# Side-chain changes in a minibinder against a bacterial HEPN domain-containing protein

The site on this bacterial HEPN domain-containing protein mixes two kinds of chemistry. Its helices display aromatic and aliphatic side chains, which favor burial, among charged and mostly basic ones, which need water or a polar partner. A binder has to cover the former while accommodating the latter.

Target sequence: MTLPGVQQHASLAAGRWFELSLAEQLGNIGSEYERAWRWKRQGRQDYFEKAFARMLELLDLTLADRRWHNHRLKELTRLREQTCQEFNNEQRPGLSKYFLYFGILARSRA

Starting sequence of the 71-residue helical minibinder: SDAEFVYREVRAFIIKEGNEDLAKELEEKYAKAAGLSDDKKVVEILKVIEDNDDILFYFMYLFREYFARNQ

Predicted complex (target, then binder):
């Protein structure tokens, strides 16, 4: 608790995000990506929308991370575009292994 | 296999960039990964290139284009 009567959970959570490696960030984004596809395949629109919104929130936090404001930023921007295109155009979950490998890498480095 | 495709593409890119020492490091790492699953072999490739931004960028591009289309 940083202030009496007010808890800055969202700000603290964002701060912890910027302490994660790129692999850790992409692995966590991948978890929401898989949840969003699972709900979409099940026709659970309310659960899909929530997971999809969370996935985009995490992607946008990663894009805001100044450590990636180099040549990586262009590819991360295109990743966000392609994930959105997959869901909007009812494509298949083509990025599952992309996110999985970074999640595995993050755990192997920890 | 996917790991063999990624290995060959990333190695060719590293050689094209003129970094033969890193290419040899990648070859050694991949050879030591021979007993691992396909997914774990890809992770071993990532471990070699993770700290080289140009090569990591090419890997991220390659993965996004290749695996998204072929899944």
């Amino acid at each position: 608790m940083t202030l009496p009567g007010v808890q800055q959970h969202a700000s603290l959570a964002a701060g912890r995000w910027f302490e994660l490696s790129l692999a850790e960030q992409l692995g966590n984004i991948g978890s929401e990506y898989e949840r969003a596809w699972r709900w979409k395949r099940q026709g659970r629109q309310d659960y899909f929308e929530k997971a999809f919104a969370r996935m985009l929130e995490l992607l946008d936090l990663t894009l805001a991370d100044r450590r990636w404001h180099n040549h990586r930023l262009k590819e991360l921007t295109r990743l966000r575009e392609q994930t959105c295109q997959e869901f909007n155009n009812e494509q298949r979950p083509g990025l599952s292994k992309y996110f999985l490998y970074f999640g595995i890498l993050a755990r192997s480095r920890a | 296999s996917d790991a063999e495709f990624v290995y060959r593409e990333v190695r060719a890119f590293i050689i094209k960039e003129g970094n033969e020492d890193l290419a040899k490091e990648l070859e050694e790492k991949y050879a030591k990964a021979a007993g691992l699953s396909d997914d774990k072999k890809v992770v071993e490739i990532l471990k070699v290139i993770e700290d080289n931004d140009d090569i990591l960028f090419y890997f991220m591009y390659l993965f996004r284009e290749y695996f998204a289309r072929n899944q």

All structures and outcomes described here were predicted computationally, and none was checked by experiment. Each candidate carried a single change to the binder and was compared with the current lead, the best design up to that point.

## Val43Ser

Val43Ser was expected to leave affinity about where it was in the starting design. In binder helix 3, valine had rested against target Ile104 and Leu105, whereas the smaller, polar serine kept only Ile104. Binder Glu50 gained packing against target Arg109, which may have offset the loss. The change was not kept.

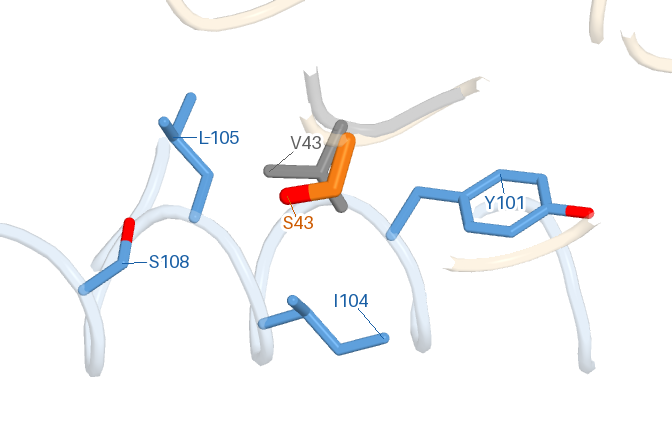
Val43Ser, with the old side chain in gray, the new one in orange, and target Tyr101, Ile104, Leu105 and Ser108 in blue. These views use one predicted model apiece and draw its polar contacts as dashes; the text counts only contacts that most of the models share.

## Arg69Glu

No appreciable effect on affinity was expected from Arg69Glu. The arginine, in binder helix 4, had formed a backbone hydrogen bond with target Arg92, while glutamate found no lasting partner despite its complementary charge. That bond therefore seemed dispensable, and the starting design remained the current lead.

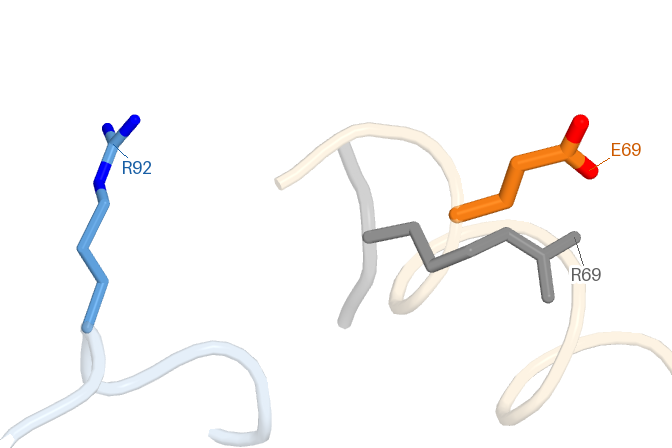
Arg69Glu shown with target Arg92.

## Glu50Asp

Glu50Asp was predicted to be neutral for affinity. Aspartate is shorter by a methylene group, yet it preserved the salt bridge from binder helix 3 to target Arg109, probably because the flexible arginine could reach either acid. Glutamate was retained.

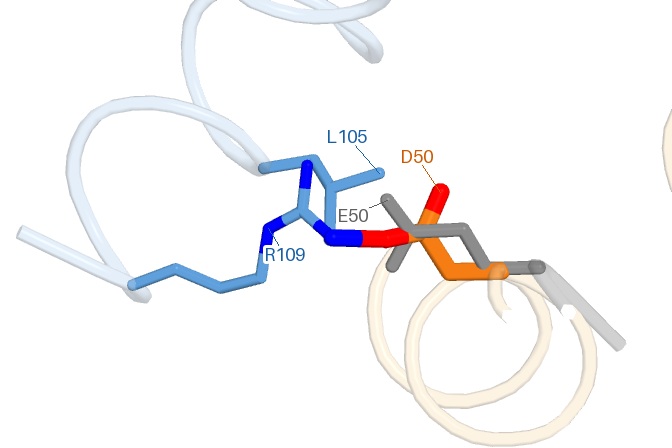
Glu50Asp beside target Leu105 and Arg109.

## Leu46Pro

Leu46Pro was expected to reduce affinity sharply. Leucine had lain against target Tyr101 and Leu105, but the proline candidate could not be placed reliably on the target, so its contacts were unknown. Proline lacks the amide hydrogen that a helix uses for backbone bonding, and it probably disrupted binder helix 3. The change was discarded.

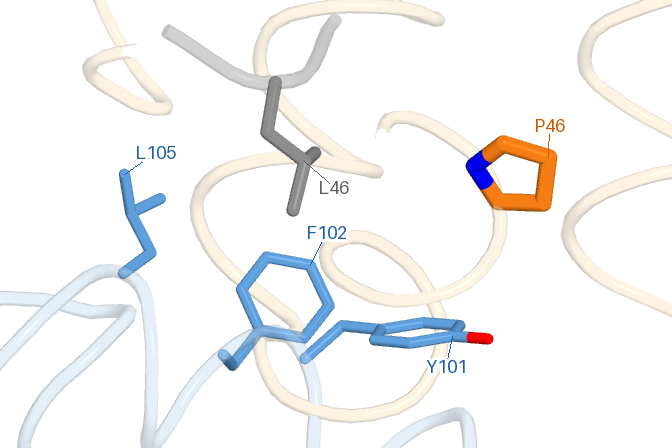
Leu46Pro laid onto the earlier design's pose, with target Tyr101, Phe102 and Leu105.

## Lys47Ile

Lys47Ile was expected to enhance affinity. The helix 3 lysine had packed against target Leu105 and Arg109, with a backbone hydrogen bond to the latter, whereas isoleucine only grazed these residues and Ser108. Elsewhere, binder Leu46 and Met60 gained contact with target Phe102, and binder Phe57 with target Arg72. The benefit may have come from this added packing, or from removing a positive charge beside Arg109. This candidate became the current lead.

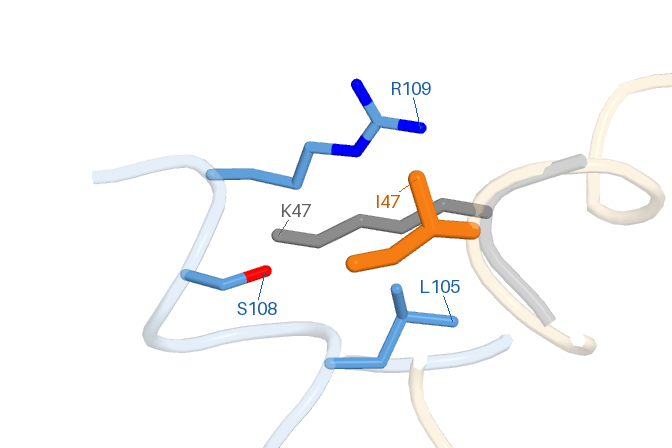
Lys47Ile with target Leu105, Ser108 and Arg109.

## Arg69Lys

With Arg69Lys, expected affinity was essentially unchanged. In the current lead the arginine had no persistent target contact, and lysine settled against target Gln82. Together with the glutamate result, this suggested that charge at this position mattered little. Arginine stayed.

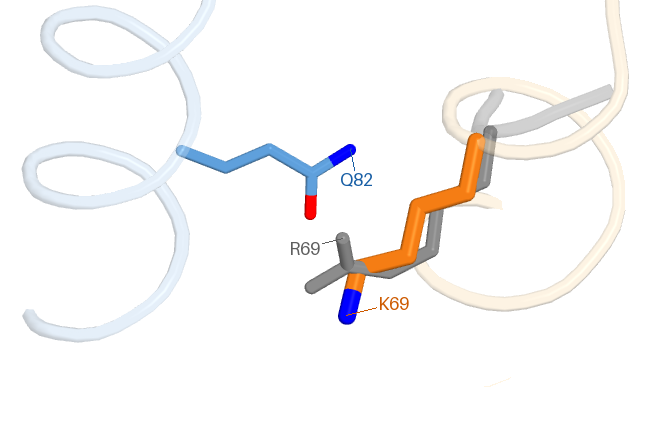
Arg69Lys next to target Gln82.

## Ala68Asn

A reduction in affinity was expected for Ala68Asn. Alanine, late in binder helix 4, had only brushed target Gln82, Gly94 and Leu95. Asparagine packed against Gln82 and hydrogen-bonded to it, but the bond may not have repaid the cost of taking a larger, polar group out of water. The change was set aside.

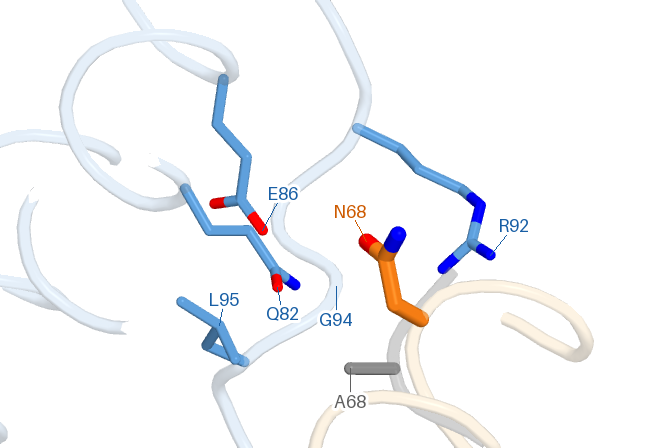
Ala68Asn among target Gln82, Glu86, Arg92, Gly94 and Leu95.

## Ala68His

Ala68His was expected to reduce affinity as well. In place of alanine's light contacts, histidine lay against target Glu86 and formed a hydrogen bond with it. Binder Glu50 gained a backbone hydrogen bond to target Arg72, but binder Phe57 and Met60 lost their packing with target Arg72 and Phe102, respectively. Both replacements pointed to a preference for small, helix-favoring alanine, which was kept.

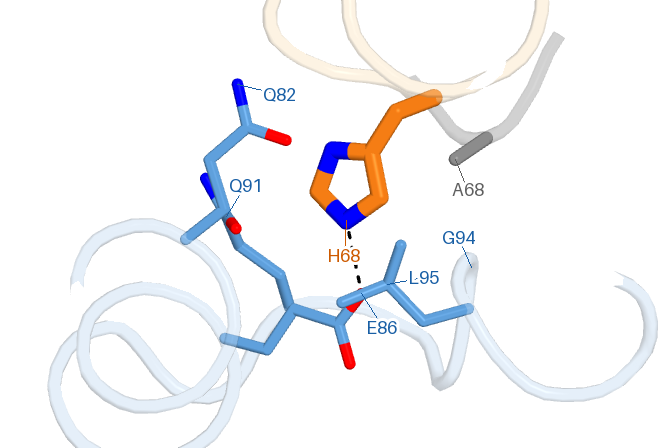
Ala68His among target Gln82, Glu86, Gln91, Gly94 and Leu95.

## Asp53Gly

For Asp53Gly, the expectation was reduced affinity. Aspartate had made only marginal contact with target Asn70, and glycine skimmed target His71, Arg72 and Glu75 as the binder shifted position. Binder Asp51 gained a salt bridge to target Arg72, while the one between binder Asp39 and target Lys97 disappeared, and packing was redistributed. Glycine's flexibility may have loosened helix 4. The current lead stood.

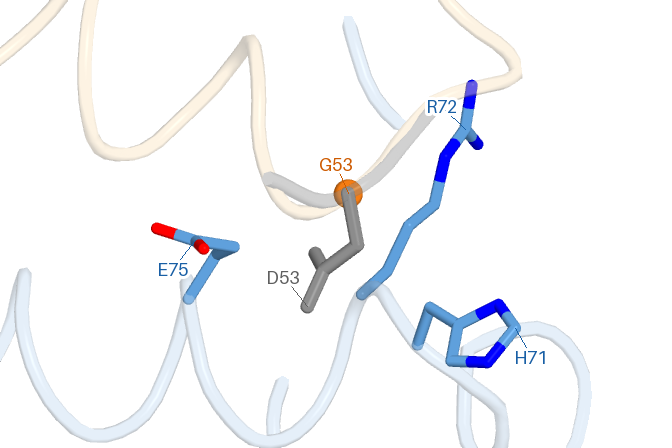
Asp53Gly with target His71, Arg72 and Glu75, the old binder laid onto the new pose.

## Phe57Val

Phe57Val was expected to enhance affinity greatly. The helix 4 phenylalanine had contacted target Arg72 and Glu75, and valine kept both while adding target His71. Binder Leu56 also came against Arg72, and backbone hydrogen bonds appeared from binder Glu50 to Arg72 and from binder Arg64 to target Gln82. Removing the ring plausibly let the helix sit more snugly. The change joined Lys47Ile in the current lead.

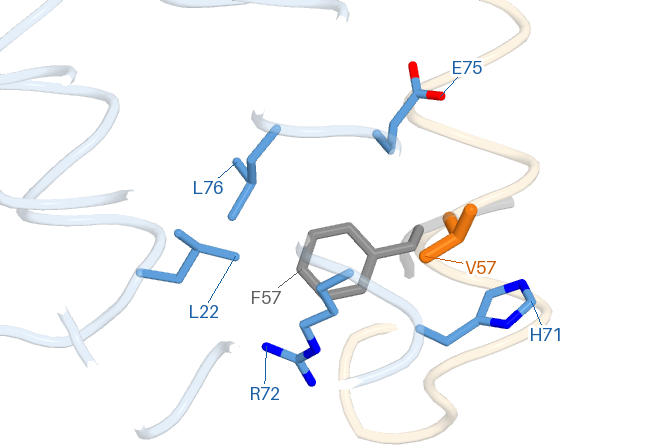
Phe57Val with target Leu22, His71, Arg72, Glu75 and Leu76.

## Val57Tyr

Val57Tyr brought a large reduction in expected affinity. Tyrosine still met target His71 and Glu75 but gave up valine's contact with target Arg72, and binder Arg64 lost its backbone hydrogen bond to target Gln82. Since both aromatic residues fared much worse than valine, bulk was the likely obstacle. Valine remained.

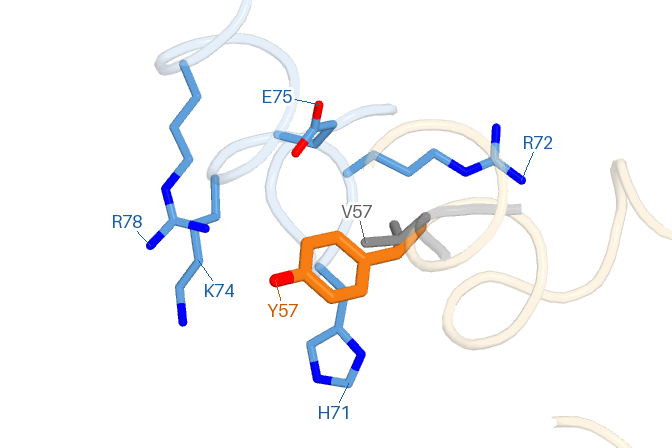
Val57Tyr with target His71, Arg72, Lys74, Glu75 and Arg78.

## Phe63Val

Phe63Val was expected to enhance affinity by a wide margin. Both side chains reached from helix 4 to target Tyr98 and Tyr101, so the differences lay around them. Binder Arg64 gained packing with target Tyr98, binder Phe67 with target Tyr101, and binder Asp39 with target Lys97, although Asp39 lost its hydrogen bond to Tyr101. A compact residue may have left room for its neighbors to approach the tyrosines. The change was carried forward with Lys47Ile and Phe57Val.

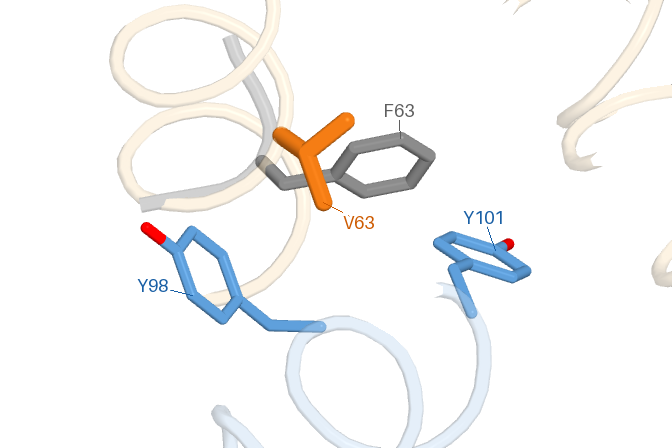
Phe63Val beside target Tyr98 and Tyr101.

## Asp54Lys

Predicted affinity hardly moved with Asp54Lys. The helix 4 aspartate had hydrogen-bonded to target His71, whereas lysine had no stable partner. The bond apparently contributed little, as is common where water can substitute. The change was not adopted.

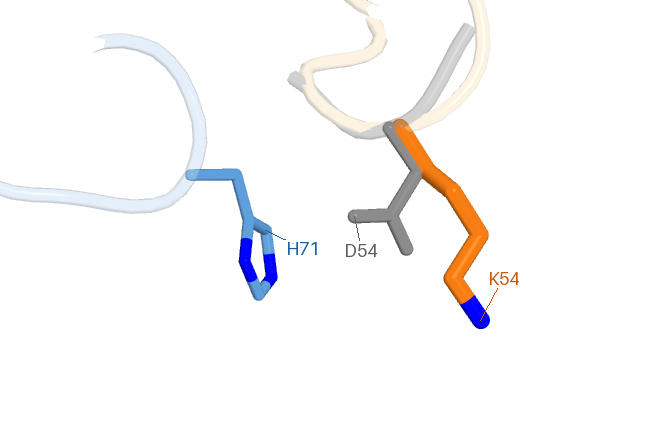
Asp54Lys shown with target His71.

## Asp2Leu

Asp2Leu was expected neither to enhance nor to reduce affinity. In the current lead this helix 1 aspartate did not consistently engage the target, while leucine reached target Tyr101. Among the accompanying shifts, binder Asp39 regained its hydrogen bond to Tyr101 and binder Val43 lost contact with target Leu105. Gains and losses may have cancelled, and aspartate was retained.

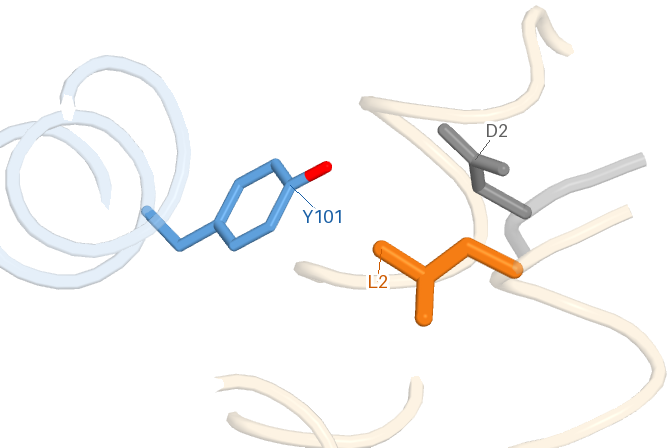
Asp2Leu shown with target Tyr101.

## Met60Phe

Met60Phe was expected to reduce affinity severely. From helix 4, methionine had fitted against target Glu75, Leu76, Tyr98 and Phe102. Phenylalanine kept all but Leu76, and binder Leu56 lost its contact with Phe102. The rigid ring probably could not follow a contour that suited a slender, flexible chain. Methionine stayed.

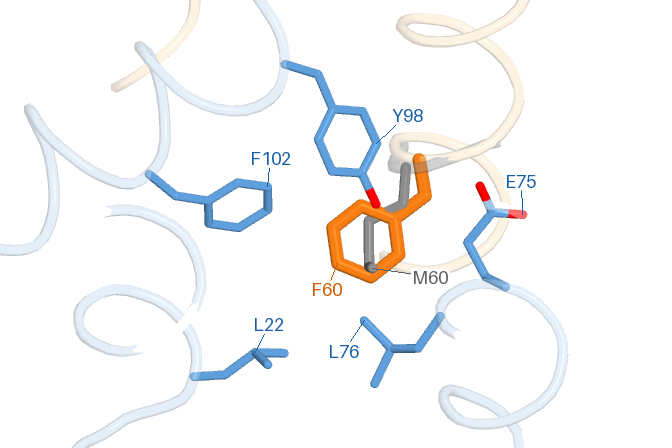
Met60Phe among target Leu22, Glu75, Leu76, Tyr98 and Phe102.

## Asp2Val

Asp2Val left expected affinity much the same. Valine made glancing contact with target Tyr101, where aspartate had made no lasting one. Binder Arg64 lost its packing with target Arg78 and Gln82 and its backbone hydrogen bond to the latter; the contacts did not explain why this was tolerated. The current lead was unchanged.

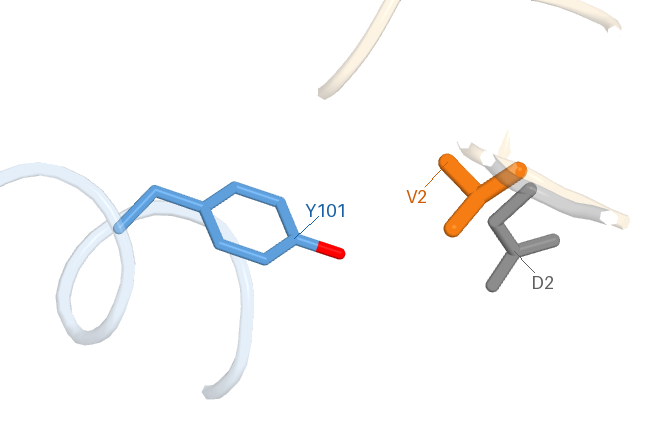
Asp2Val shown with target Tyr101.

## Phe67Pro

The Phe67Pro candidate was expected to bind about as well as the current lead. Phenylalanine had leaned on target Lys97 and Tyr101, and proline met target Gly94 instead. Proline was perhaps less disruptive here than at binder position 46 because it fell near the end of the last helix. It was not carried forward.

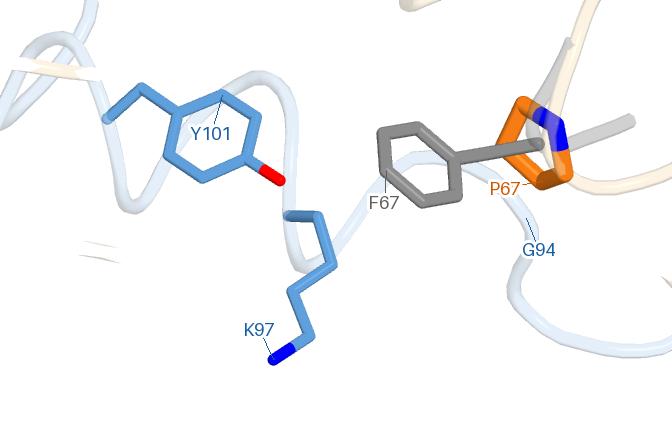
Phe67Pro with target Gly94, Lys97 and Tyr101.

## Leu46Met

Leu46Met made no clear difference to expected affinity. Methionine reproduced leucine's packing against target Tyr101, Phe102 and Leu105, although binder Leu56 lost contact with Phe102. The patch seemed to accept either of these nonpolar, helix-compatible side chains. Leucine was kept.

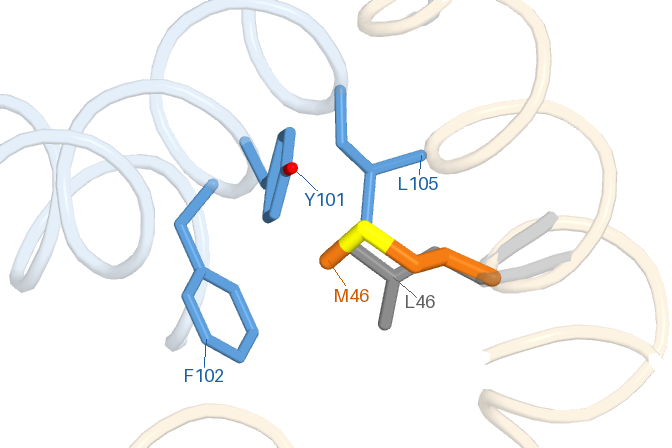
Leu46Met beside target Tyr101, Phe102 and Leu105.

## Lys47Ile, Phe57Val and Phe63Val combined

The best design overall carried Lys47Ile, Phe57Val and Phe63Val. Together these changes were expected to enhance affinity greatly over the start, and the interface was modelled with confidence.

Final sequence: SDAEFVYREVRAFIIKEGNEDLAKELEEKYAKAAGLSDDKKVVEILIVIEDNDDILVYFMYLVREYFARNQ

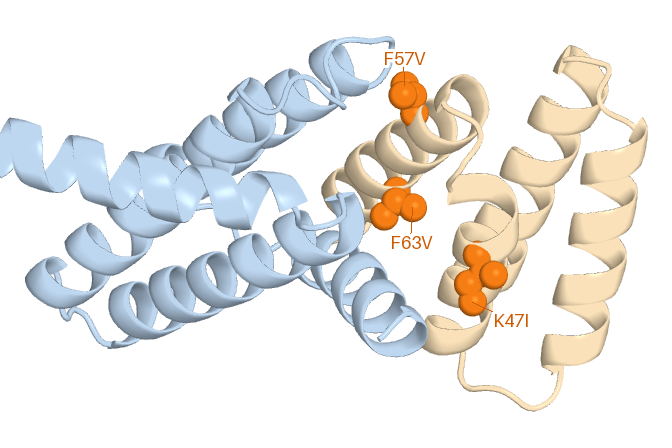
The whole final complex, with the target in pale blue, the binder in pale orange and the side chains that differ from the start as orange spheres.

## What the predictions favored at this site

Binder helices 3 and 4 carried the predicted interface. On helix 3, Val42, Val43 and Leu46 covered the patch formed by target Tyr101, Phe102, Ile104 and Leu105. On helix 4, Leu56, Val57, Phe59, Met60 and Val63 spanned the surface from target His71 and Arg72 to Tyr98, Tyr101 and Phe102. Around this core, binder Asp39, Glu50, Asp53 and Arg64 formed salt bridges with target Lys97, Arg109, Arg72 and Glu75, respectively.

In the binder, the predictions favored compact valine at positions 57 and 63, flexible methionine at 60, leucine or methionine at 46, isoleucine over lysine at 47, and alanine at 68. Either acid served at 50, and the changes tried at 2, 43, 54, 67 and 69 made little difference. The predictions argued against aromatic rings at 57, 60 and 63, proline at 46, glycine at 53, and larger polar residues at 68, even when these added a hydrogen bond.